The target is bacterial GatB/Yqey, possibly a single domain of the protein.

Target sequence: MSLKAKLVEDMKTAMKAGEKDRLGVIRLVQADIKRREVDERIEADDAVVLAILEKAVKQRKDSISQFEAAAREDLAAIERYELSVIQAYLPAQMSTAEVEAAVVASIAESGATGPQDMGKVMAVLKPKVAGRADMGALSGLVKAKLAG

Starting minibinder: MSRRRRNLSEEQRERLRAAAREASREVDELYGEKRRRAVAGEVDYSREREIFYEASALLLAALEDLEDMTPSELRERLRRILRGVR

Folding the sequences together gives this model.
């Protein structure tokens, strides 16, 4: 079952159970997905949905940090709830060891020999990590590995 | 409820989706501003979250062809939601 289909199924479940707050968060995610599909004239696959979910997670984590720093625990709690709903759709995050192993394997599989081959490595690596690792951190690690 | 989609032509539905897409960008920008002001204590963040939920639900209904409305009706309904009238 695709992530998009799971969101639809969970939306129906939350509606039947009267779970207004959970329903609201699911609908926010669905709206983001549909806007992307219309803008790019695509059908979102799991990779696109995961990217949207990752952005949503980062936004909530940033908000939580800011509200906690301002001693606004009441506002942070709102963000934590939304974060918990969204995170349920993301797979478990890869450990540092798993990320490094995936990077090494992707370099080998792509045949990359230096920094000029970064694009080849990322094309192999992206599907392997799909929503379980920070893509910015990954590109930095790949660049370091290719340099030496 | 999906059966109600036949009240609009496909061209009208595409125009509605385009309007909803444009309005979505505006809503995202406005919400980003409200969030920044909430950190500064300038707005009632809980209320702004509820407004954003309602706006997002309307935009989703327009984008998924779940409700029959014109672009003008969409904009007017959205304007009312974003004013946060009590």
């Amino acid at each position: 079952m695709s992530l998009k289909a799971k969101l639809v199924e969970d939306m129906k479940t939350a509606m039947k159970a009267g779970e207004k707050d959970r329903l609201g968060v699911i609908r926010l995610v669905q709206a983001d997905i549909k806007r992307r599909e219309v803008d790019e004239r695509i059908e979102a696959d799991d990779a696109v949905v995961l990217a949207i979910l990752e952005k949503a997670v980062k936004q909530r984590k940033d908000s939580i940090s800011q509200f906690e720093a301002a001693a606004r625990e009441d506002l942070a709690a709102i963000e934590r709830y939304e974060l918990s709903v969204i995170q349920a759709y993301l797979p478990a995050q890869m450990s540092t060891a798993e990320v490094e192993a995936a990077v090494v394997a992707s370099i080998a599989e792509s045949g990359a020999t230096g920094p000029q081959d970064m694009g080849k490595v990322m094309a192999v690596l992206k599907p392997k990590v799909a929503g379980r690792a920070d893509m910015g951190a990954l590109s930095g690690l790949v660049k370091a590995k290719l340099a030496g | 409820m999906s059966r109600r989609r036949r009240n609009l032509s496909e061209e009208q539905r595409e125009r509605l989706r385009a309007a909803a897409r444009e309005a979505s960008r505006e809503v995202d920008e406005l919400y980003g501003e409200k969030r920044r002001r909430a950190v500064a204590g300038e707005v009632d963040y809980s209320r702004e979250r509820e407004i954003f939920y309602e706006a997002s639900a309307l935009l989703l209904a327009a984008l998924e062809d779940l409700e029959d409305m014109t672009p003008s009706e969409l904009r007017e309904r959205l304007r009312r939601i974003l004013r946060g009238v009590r």

All structures here came from modelling, and the effects on binding were predicted from those modelled interfaces rather than measured.

## Candidate 1: D28R and E64V

Together, D28R and E64V were predicted to diminish binding. In the starting design, D28 on the binder's first helix formed a salt bridge with target R35, and E64 on its second helix lay against target K34. The variant had no reliable docked structure. Removing acids from beside these basic residues, and putting an arginine opposite another arginine, probably spoiled the charge match. The starting sequence remained the working design.

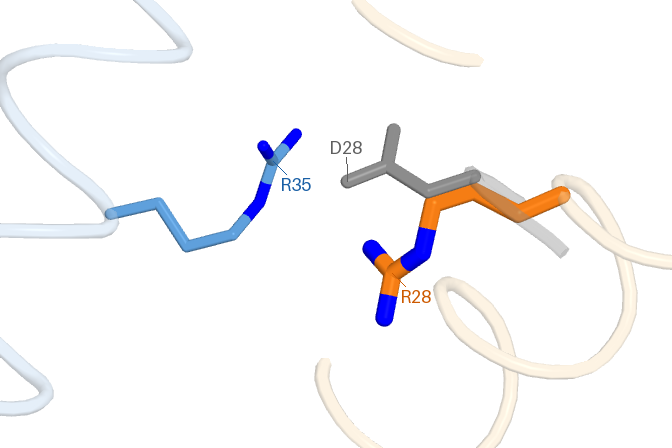
D28R beside target R35, with the old side chain in gray, the new one in orange and target residues in blue. Each close-up shows one of several predicted models, with close polar atoms joined by dashes; some don't hold up in repeat predictions, and the text doesn't count them.

## Candidate 2: L63F

L63F increased predicted affinity and was adopted. The leucine, on the binder's second helix, rested against target K34 and R35. Phenylalanine kept those contacts and also reached target V38. Lysine and arginine have long hydrocarbon stems beneath their charged tips, and the ring probably covered this nonpolar surface more fully.

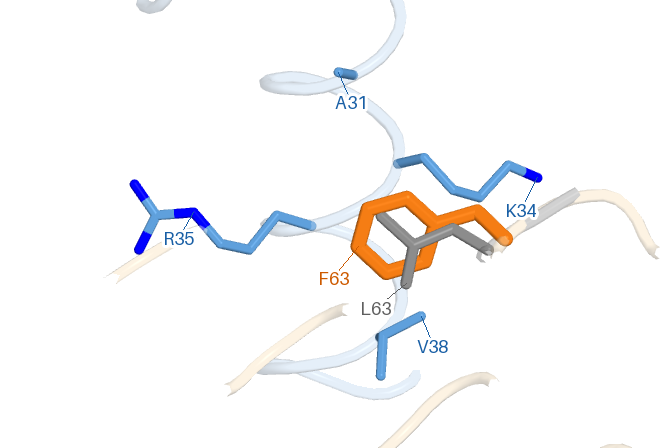
L63F with target A31, K34, R35 and V38.

## Candidate 3: A38W

A38W gave a predicted loss and was discarded. Both alanine and tryptophan touched target F67 from the binder's first helix, so the much larger side chain found no new partner. Farther away, binder R17 lost contact with target V38, suggesting that the added bulk disturbed how the helix sat.

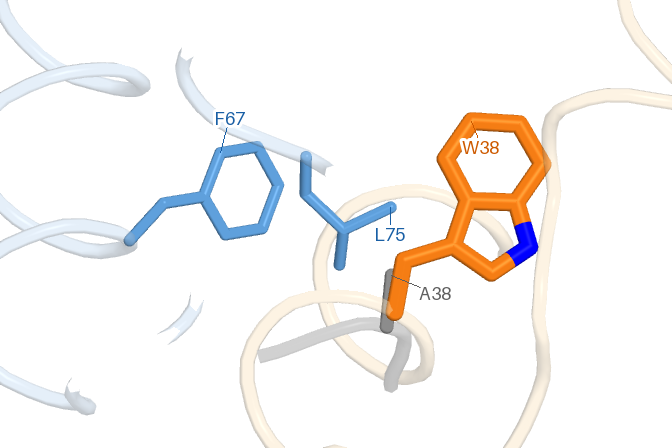
A38W with target F67 and L75.

## Candidate 4: G41K

G41K was predicted to impair binding, so the glycine stayed. This binder loop position only grazed target R72 with either residue, but binder Y45 lost its packing against target F67. Glycine permits backbone angles that other residues strain to adopt, so lysine may have altered the turn leading into the second helix.

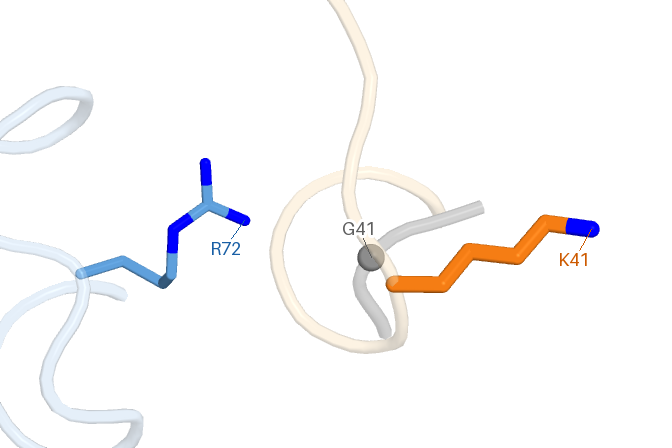
G41K near target R72.

## Candidate 5: Y53F and V85L

Y53F with V85L was predicted to boost binding, and both entered the working design. On the binder's second helix, Y53 had contacted target G24, V25 and L28 and hydrogen-bonded to target E82. Phenylalanine retained the nonpolar contacts without engaging E82, while binder Y31 picked up target L28 and R60.

The hydroxyl therefore looked dispensable on this largely hydrophobic patch. Position 85, on the binder's third helix, had no consistent target contact before or after, but an indirect contribution could not be excluded.

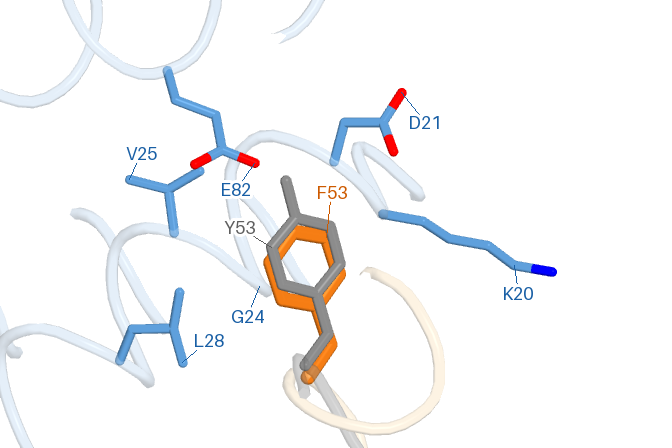
Y53F with target G24, V25, L28 and E82.

## Candidate 6: R21D and E64P

Predicted affinity fell sharply with R21D and E64P, and neither was kept. Binder R21, on the first helix, had stretched along target R35, V38 and D39, pairing with the D39 charge, while binder E64 had paired with target K34. No dependable pose emerged for the variant. Aspartate would be shorter than arginine and would repel target D39, while proline would remove the other salt bridge and could distort the second helix. Either might have been responsible.

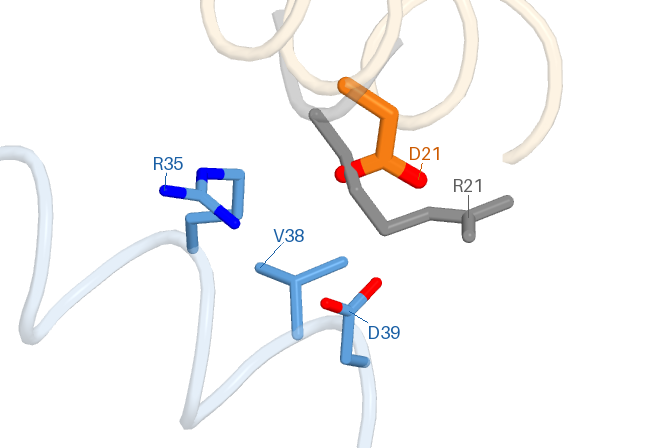
R21D near target R35, V38 and D39, with the variant superimposed on the earlier design's pose.

## Candidate 7: L60F

L60F produced a large predicted loss and was rejected. From the binder's second helix, leucine had nestled against target R27, Q30 and A31, whereas phenylalanine touched only Q30. Binder Y31 also lost its packing on target L28 and R60. The rigid ring apparently fitted poorly here, although the same substitution had been favorable one helical turn away.

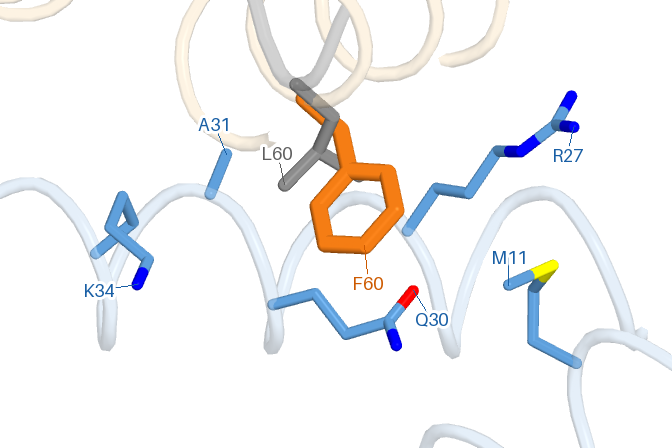
L60F with target R27, Q30, A31 and K34.

## Candidate 8: Y45I

Y45I was predicted to diminish binding greatly, so tyrosine was retained. On the binder's second helix, Y45 had packed against target F67, L75, I78 and E79 and hydrogen-bonded to E79. The isoleucine variant could not be docked with confidence. Hydrophobicity alone seemed insufficient, since isoleucine offers neither the reach of the ring nor its hydroxyl.

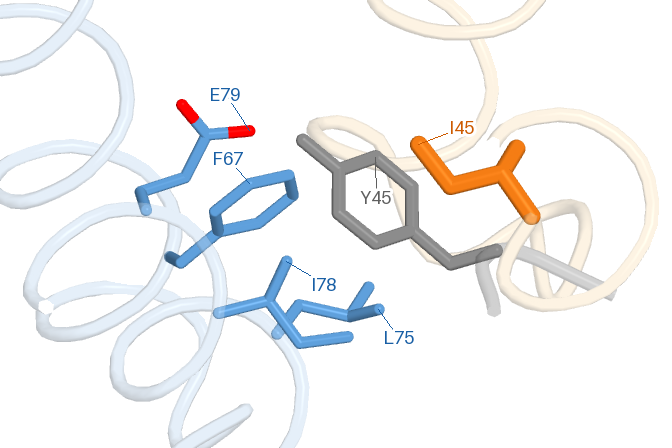
Y45I with target F67, L75, I78 and E79.

## Candidate 9: F52I and F63W

Combining F52I and F63W decreased predicted affinity, leaving the working design unchanged. Binder position 52, on the second helix, only brushed target L28 with either side chain. Binder W63 kept the phenylalanine's contacts and added target A31, but binder S56 lost target R27, and binder R25 lost a salt bridge to target D39. The larger ring may have shifted the interface, or isoleucine may have supported the helix less well.

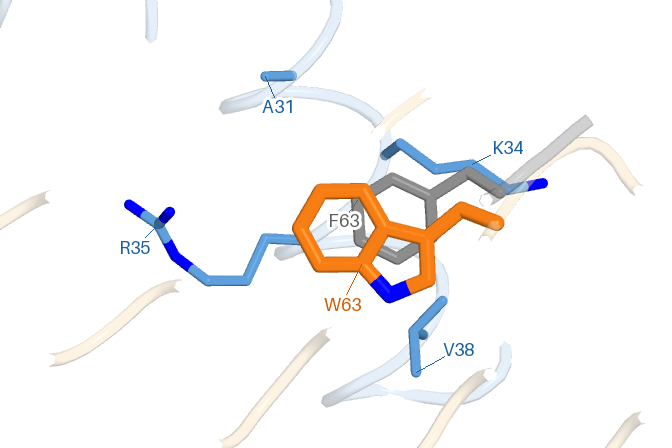
F63W with target A31, K34, R35 and V38.

## Candidate 10: A57L

A57L was predicted to impair binding severely and was dropped. The alanine, on the binder's second helix, had sat against target R27, and with leucine there was no trustworthy model of the complex. The helices probably approached too closely here to admit a larger side chain.

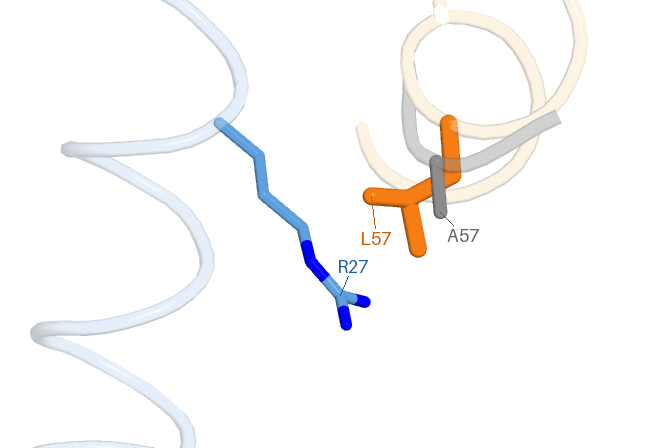
A57L beside target R27.

## Candidate 11: S24R and R49A

S24R plus R49A brought a steep predicted loss, and both were set aside. On the binder's first helix, S24 had hydrogen-bonded to target R35. On the second, R49 had formed salt bridges with target D21 and E82 and touched target I78. The variant's placement was uncertain. A bulky cation facing target R35 and the removal of those salt bridges were both plausible causes.

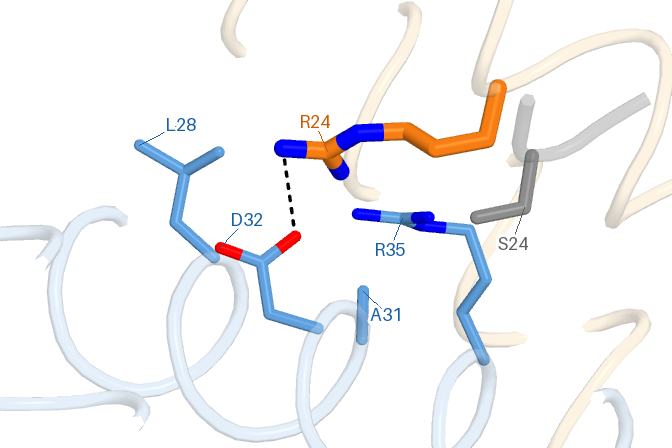
S24R with target L28, A31, D32 and R35.

## Candidate 12: F52W and L60Y

With F52W and L60Y, predicted affinity decreased markedly, so neither went forward. Binder F52 had lightly touched target L28, and binder L60 had fitted against target R27, Q30 and A31, but the variant gave no convincing pose. The result echoed L60F and was consistent with position 60 tolerating rings poorly, though the tryptophan may also have contributed.

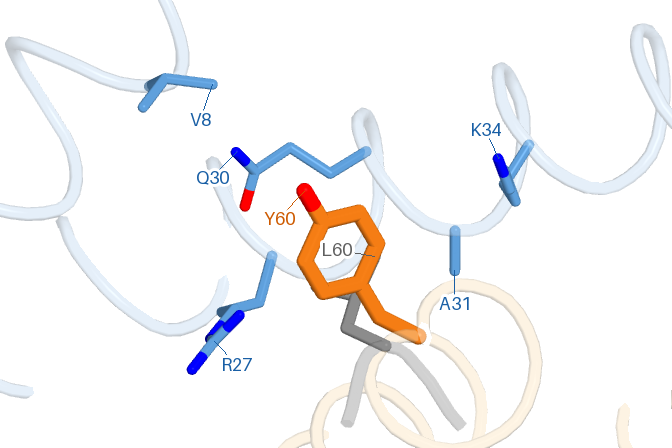
L60Y with target R27, Q30, A31 and K34.

## Candidate 13: S56A

S56A was predicted to improve binding and joined the working design. This position on the binder's second helix contacted target R27 and L28 both before and after, so the contacts alone did not explain the result. Alanine favors helices more than serine does, and it may have helped by removing a hydroxyl from a snug, partly nonpolar site.

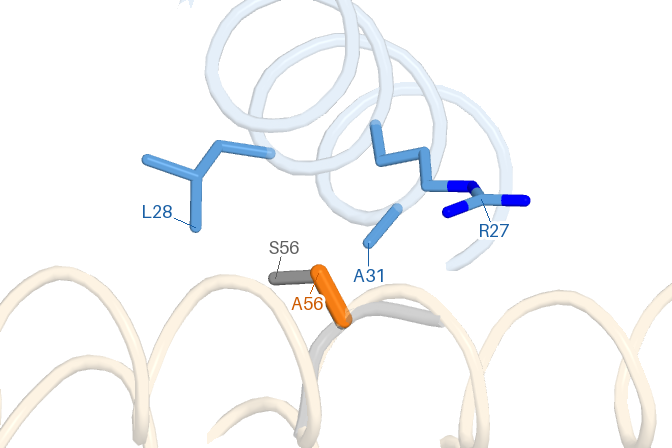
S56A with target R27, L28 and A31.

## Candidate 14: A18E and Y31Q

A18E and Y31Q, both on the binder's first helix, yielded a predicted gain and were carried forward. Position 18 had no persistent target contact with either residue. Binder Y31 had packed on target L28 and hydrogen-bonded to target R60, whereas glutamine merely skimmed L28.

The new interactions appeared elsewhere. Binder E14 formed a salt bridge with target R41, and binder R35 traded target S63 for packing on target E79 and a salt bridge with target E82. Binder R49 lost its pairing with target D21. Removing the ring may have let the charged side chains rearrange favorably, but neither substitution was tested alone.

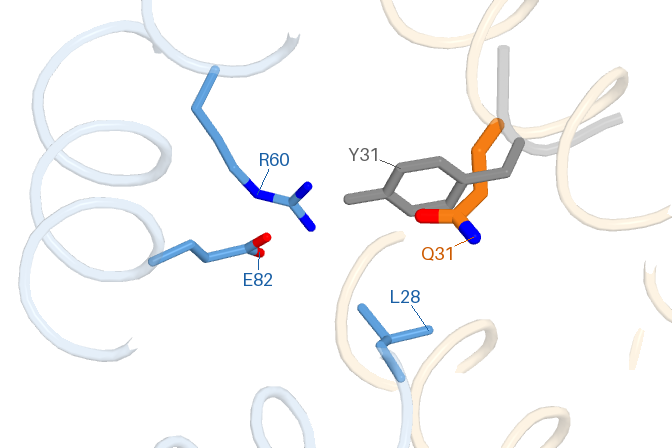
Y31Q with target L28, R60 and E82.

## Candidate 15: R21Y and D28L

The pair R21Y and D28L was predicted to diminish binding and was not retained. Binder Y21 still lay along target R35, V38 and D39, but had a hydrogen bond to D39 in place of the salt bridge. Binder L28 touched target R35 without the aspartate's charge pairing. Binder R49 regained target D21, and binder D28's unfavorable proximity to target D32 was gone, but these changes apparently did not compensate for the lost salt bridges.

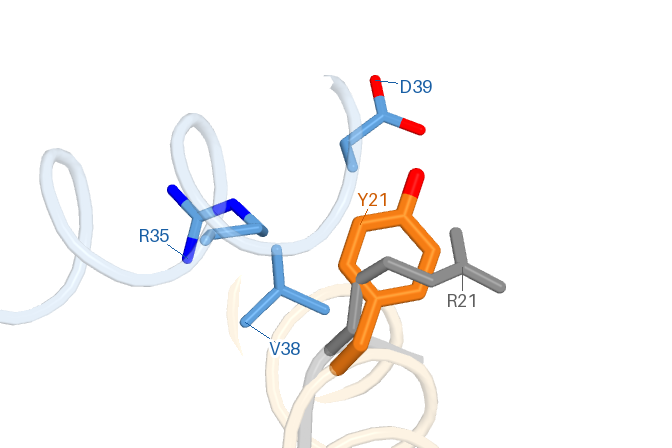
R21Y with target R35, V38 and D39.

## Candidate 16: A38V

Predicted affinity decreased with A38V, and alanine stayed. Valine kept the binder's contact with target F67 and added target L75, so the contacts did not account for the loss. Taken with A38W, this suggested limited room at the site, and valine's weaker helix preference may have added to the cost.

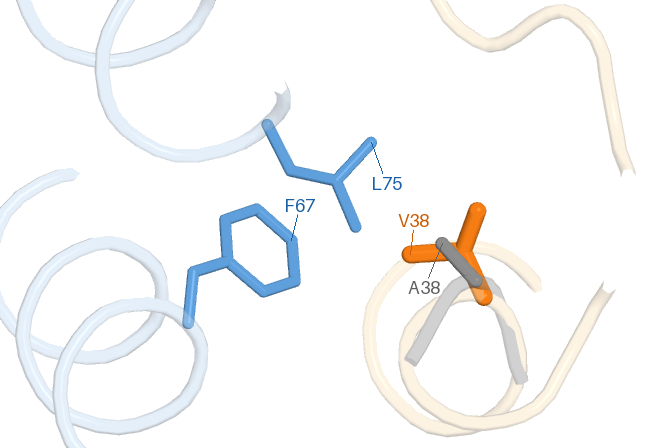
A38V with target F67 and L75.

## Candidate 17: V39Y and F53V

V39Y with F53V was predicted to impair binding substantially, and the pair was rejected. On the binder's first helix, V39 had touched target F67 and A70, with a backbone hydrogen bond to target R72. Tyrosine kept F67 but exchanged the others for target S63 and Q66. Binder V53 no longer reached target V25 or E82.

Binder Y45 also lost target F67, and binder R35 lost its packing on target E79 and its salt bridge to target E82. Crowding at one site and underfilling at the other could both have mattered.

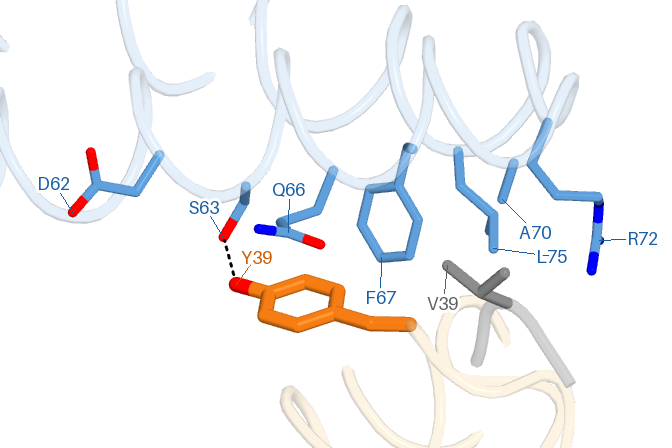
V39Y with target S63, Q66, F67, A70 and R72.

## Candidate 18: R17L and F63Y

R17L and F63Y caused a large predicted loss and were left out. Binder L17, on the first helix, packed against target V38, which arginine had only grazed. Binder Y63 had the same partners as phenylalanine. Elsewhere, binder R21 lost its packing on target D39 and binder R35 lost its salt bridge to target E79, while binder R49 gained target D21 and I78. The local contacts did not explain so large a drop, and it could not be assigned to either substitution.

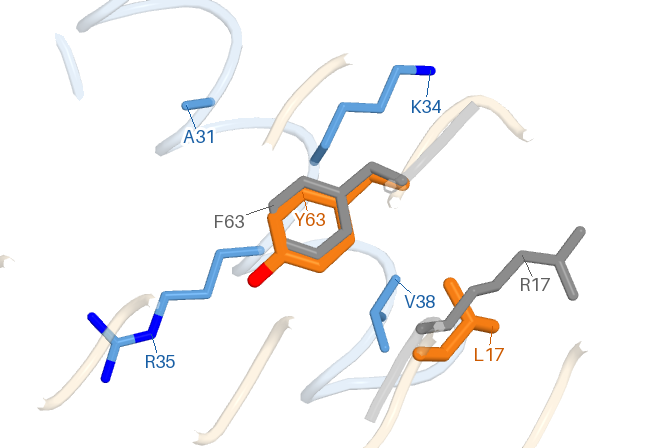
F63Y, from the variant also carrying R17L, with target A31, K34, R35 and V38.

## The resulting design

The best design overall was candidate 14, carrying A18E, Y31Q, Y53F, S56A, L63F and V85L. It was predicted to bind far better than the starting design, with a confidently modelled interface.

Final sequence: MSRRRRNLSEEQRERLREAAREASREVDELQGEKRRRAVAGEVDYSREREIFFEAAALLLAAFEDLEDMTPSELRERLRRILRGLR

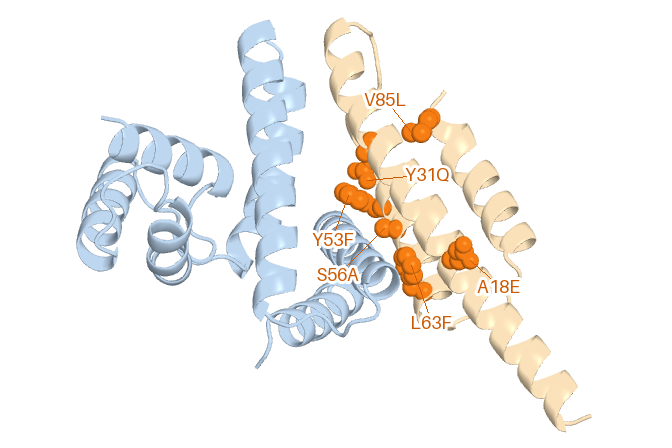
The whole final complex, with the target in pale blue, the binder in pale orange and side chains that differ from the start as orange spheres.

## What this target wants from a binder

The predictions favored a closely fitted nonpolar face on the binder's second helix. Binder F53 covered target G24, V25 and L28, alanines at binder positions 56 and 57 sat against target R27, and binder L60 fitted beside target R27, Q30 and A31. Phenylalanine was preferred to leucine at binder position 63, over target K34, R35 and V38.

Around target F67, the favored arrangement was a small A38, a compact V39 and a glycine at loop position 41 of the binder. Next to these, binder Y45 supplied both a ring for target F67, L75 and I78 and a hydroxyl for target E79.

The better-ranked designs also kept complementary charges: binder R21 opposite target D39, binder D28 opposite target R35, and binder R49 by target E82, joined in the final design by binder R35 against target E79 and E82. Support for these pairings came from combined substitutions, so their individual importance was less certain.

The predictions argued against enlarging binder positions 38 or 57, putting a ring at 60, replacing G41 with lysine or Y45 with isoleucine, and removing or reversing the paired charges. Added contacts alone were a poor guide, and the favored side chains were those that appeared to fit the available space without displacing their neighbors.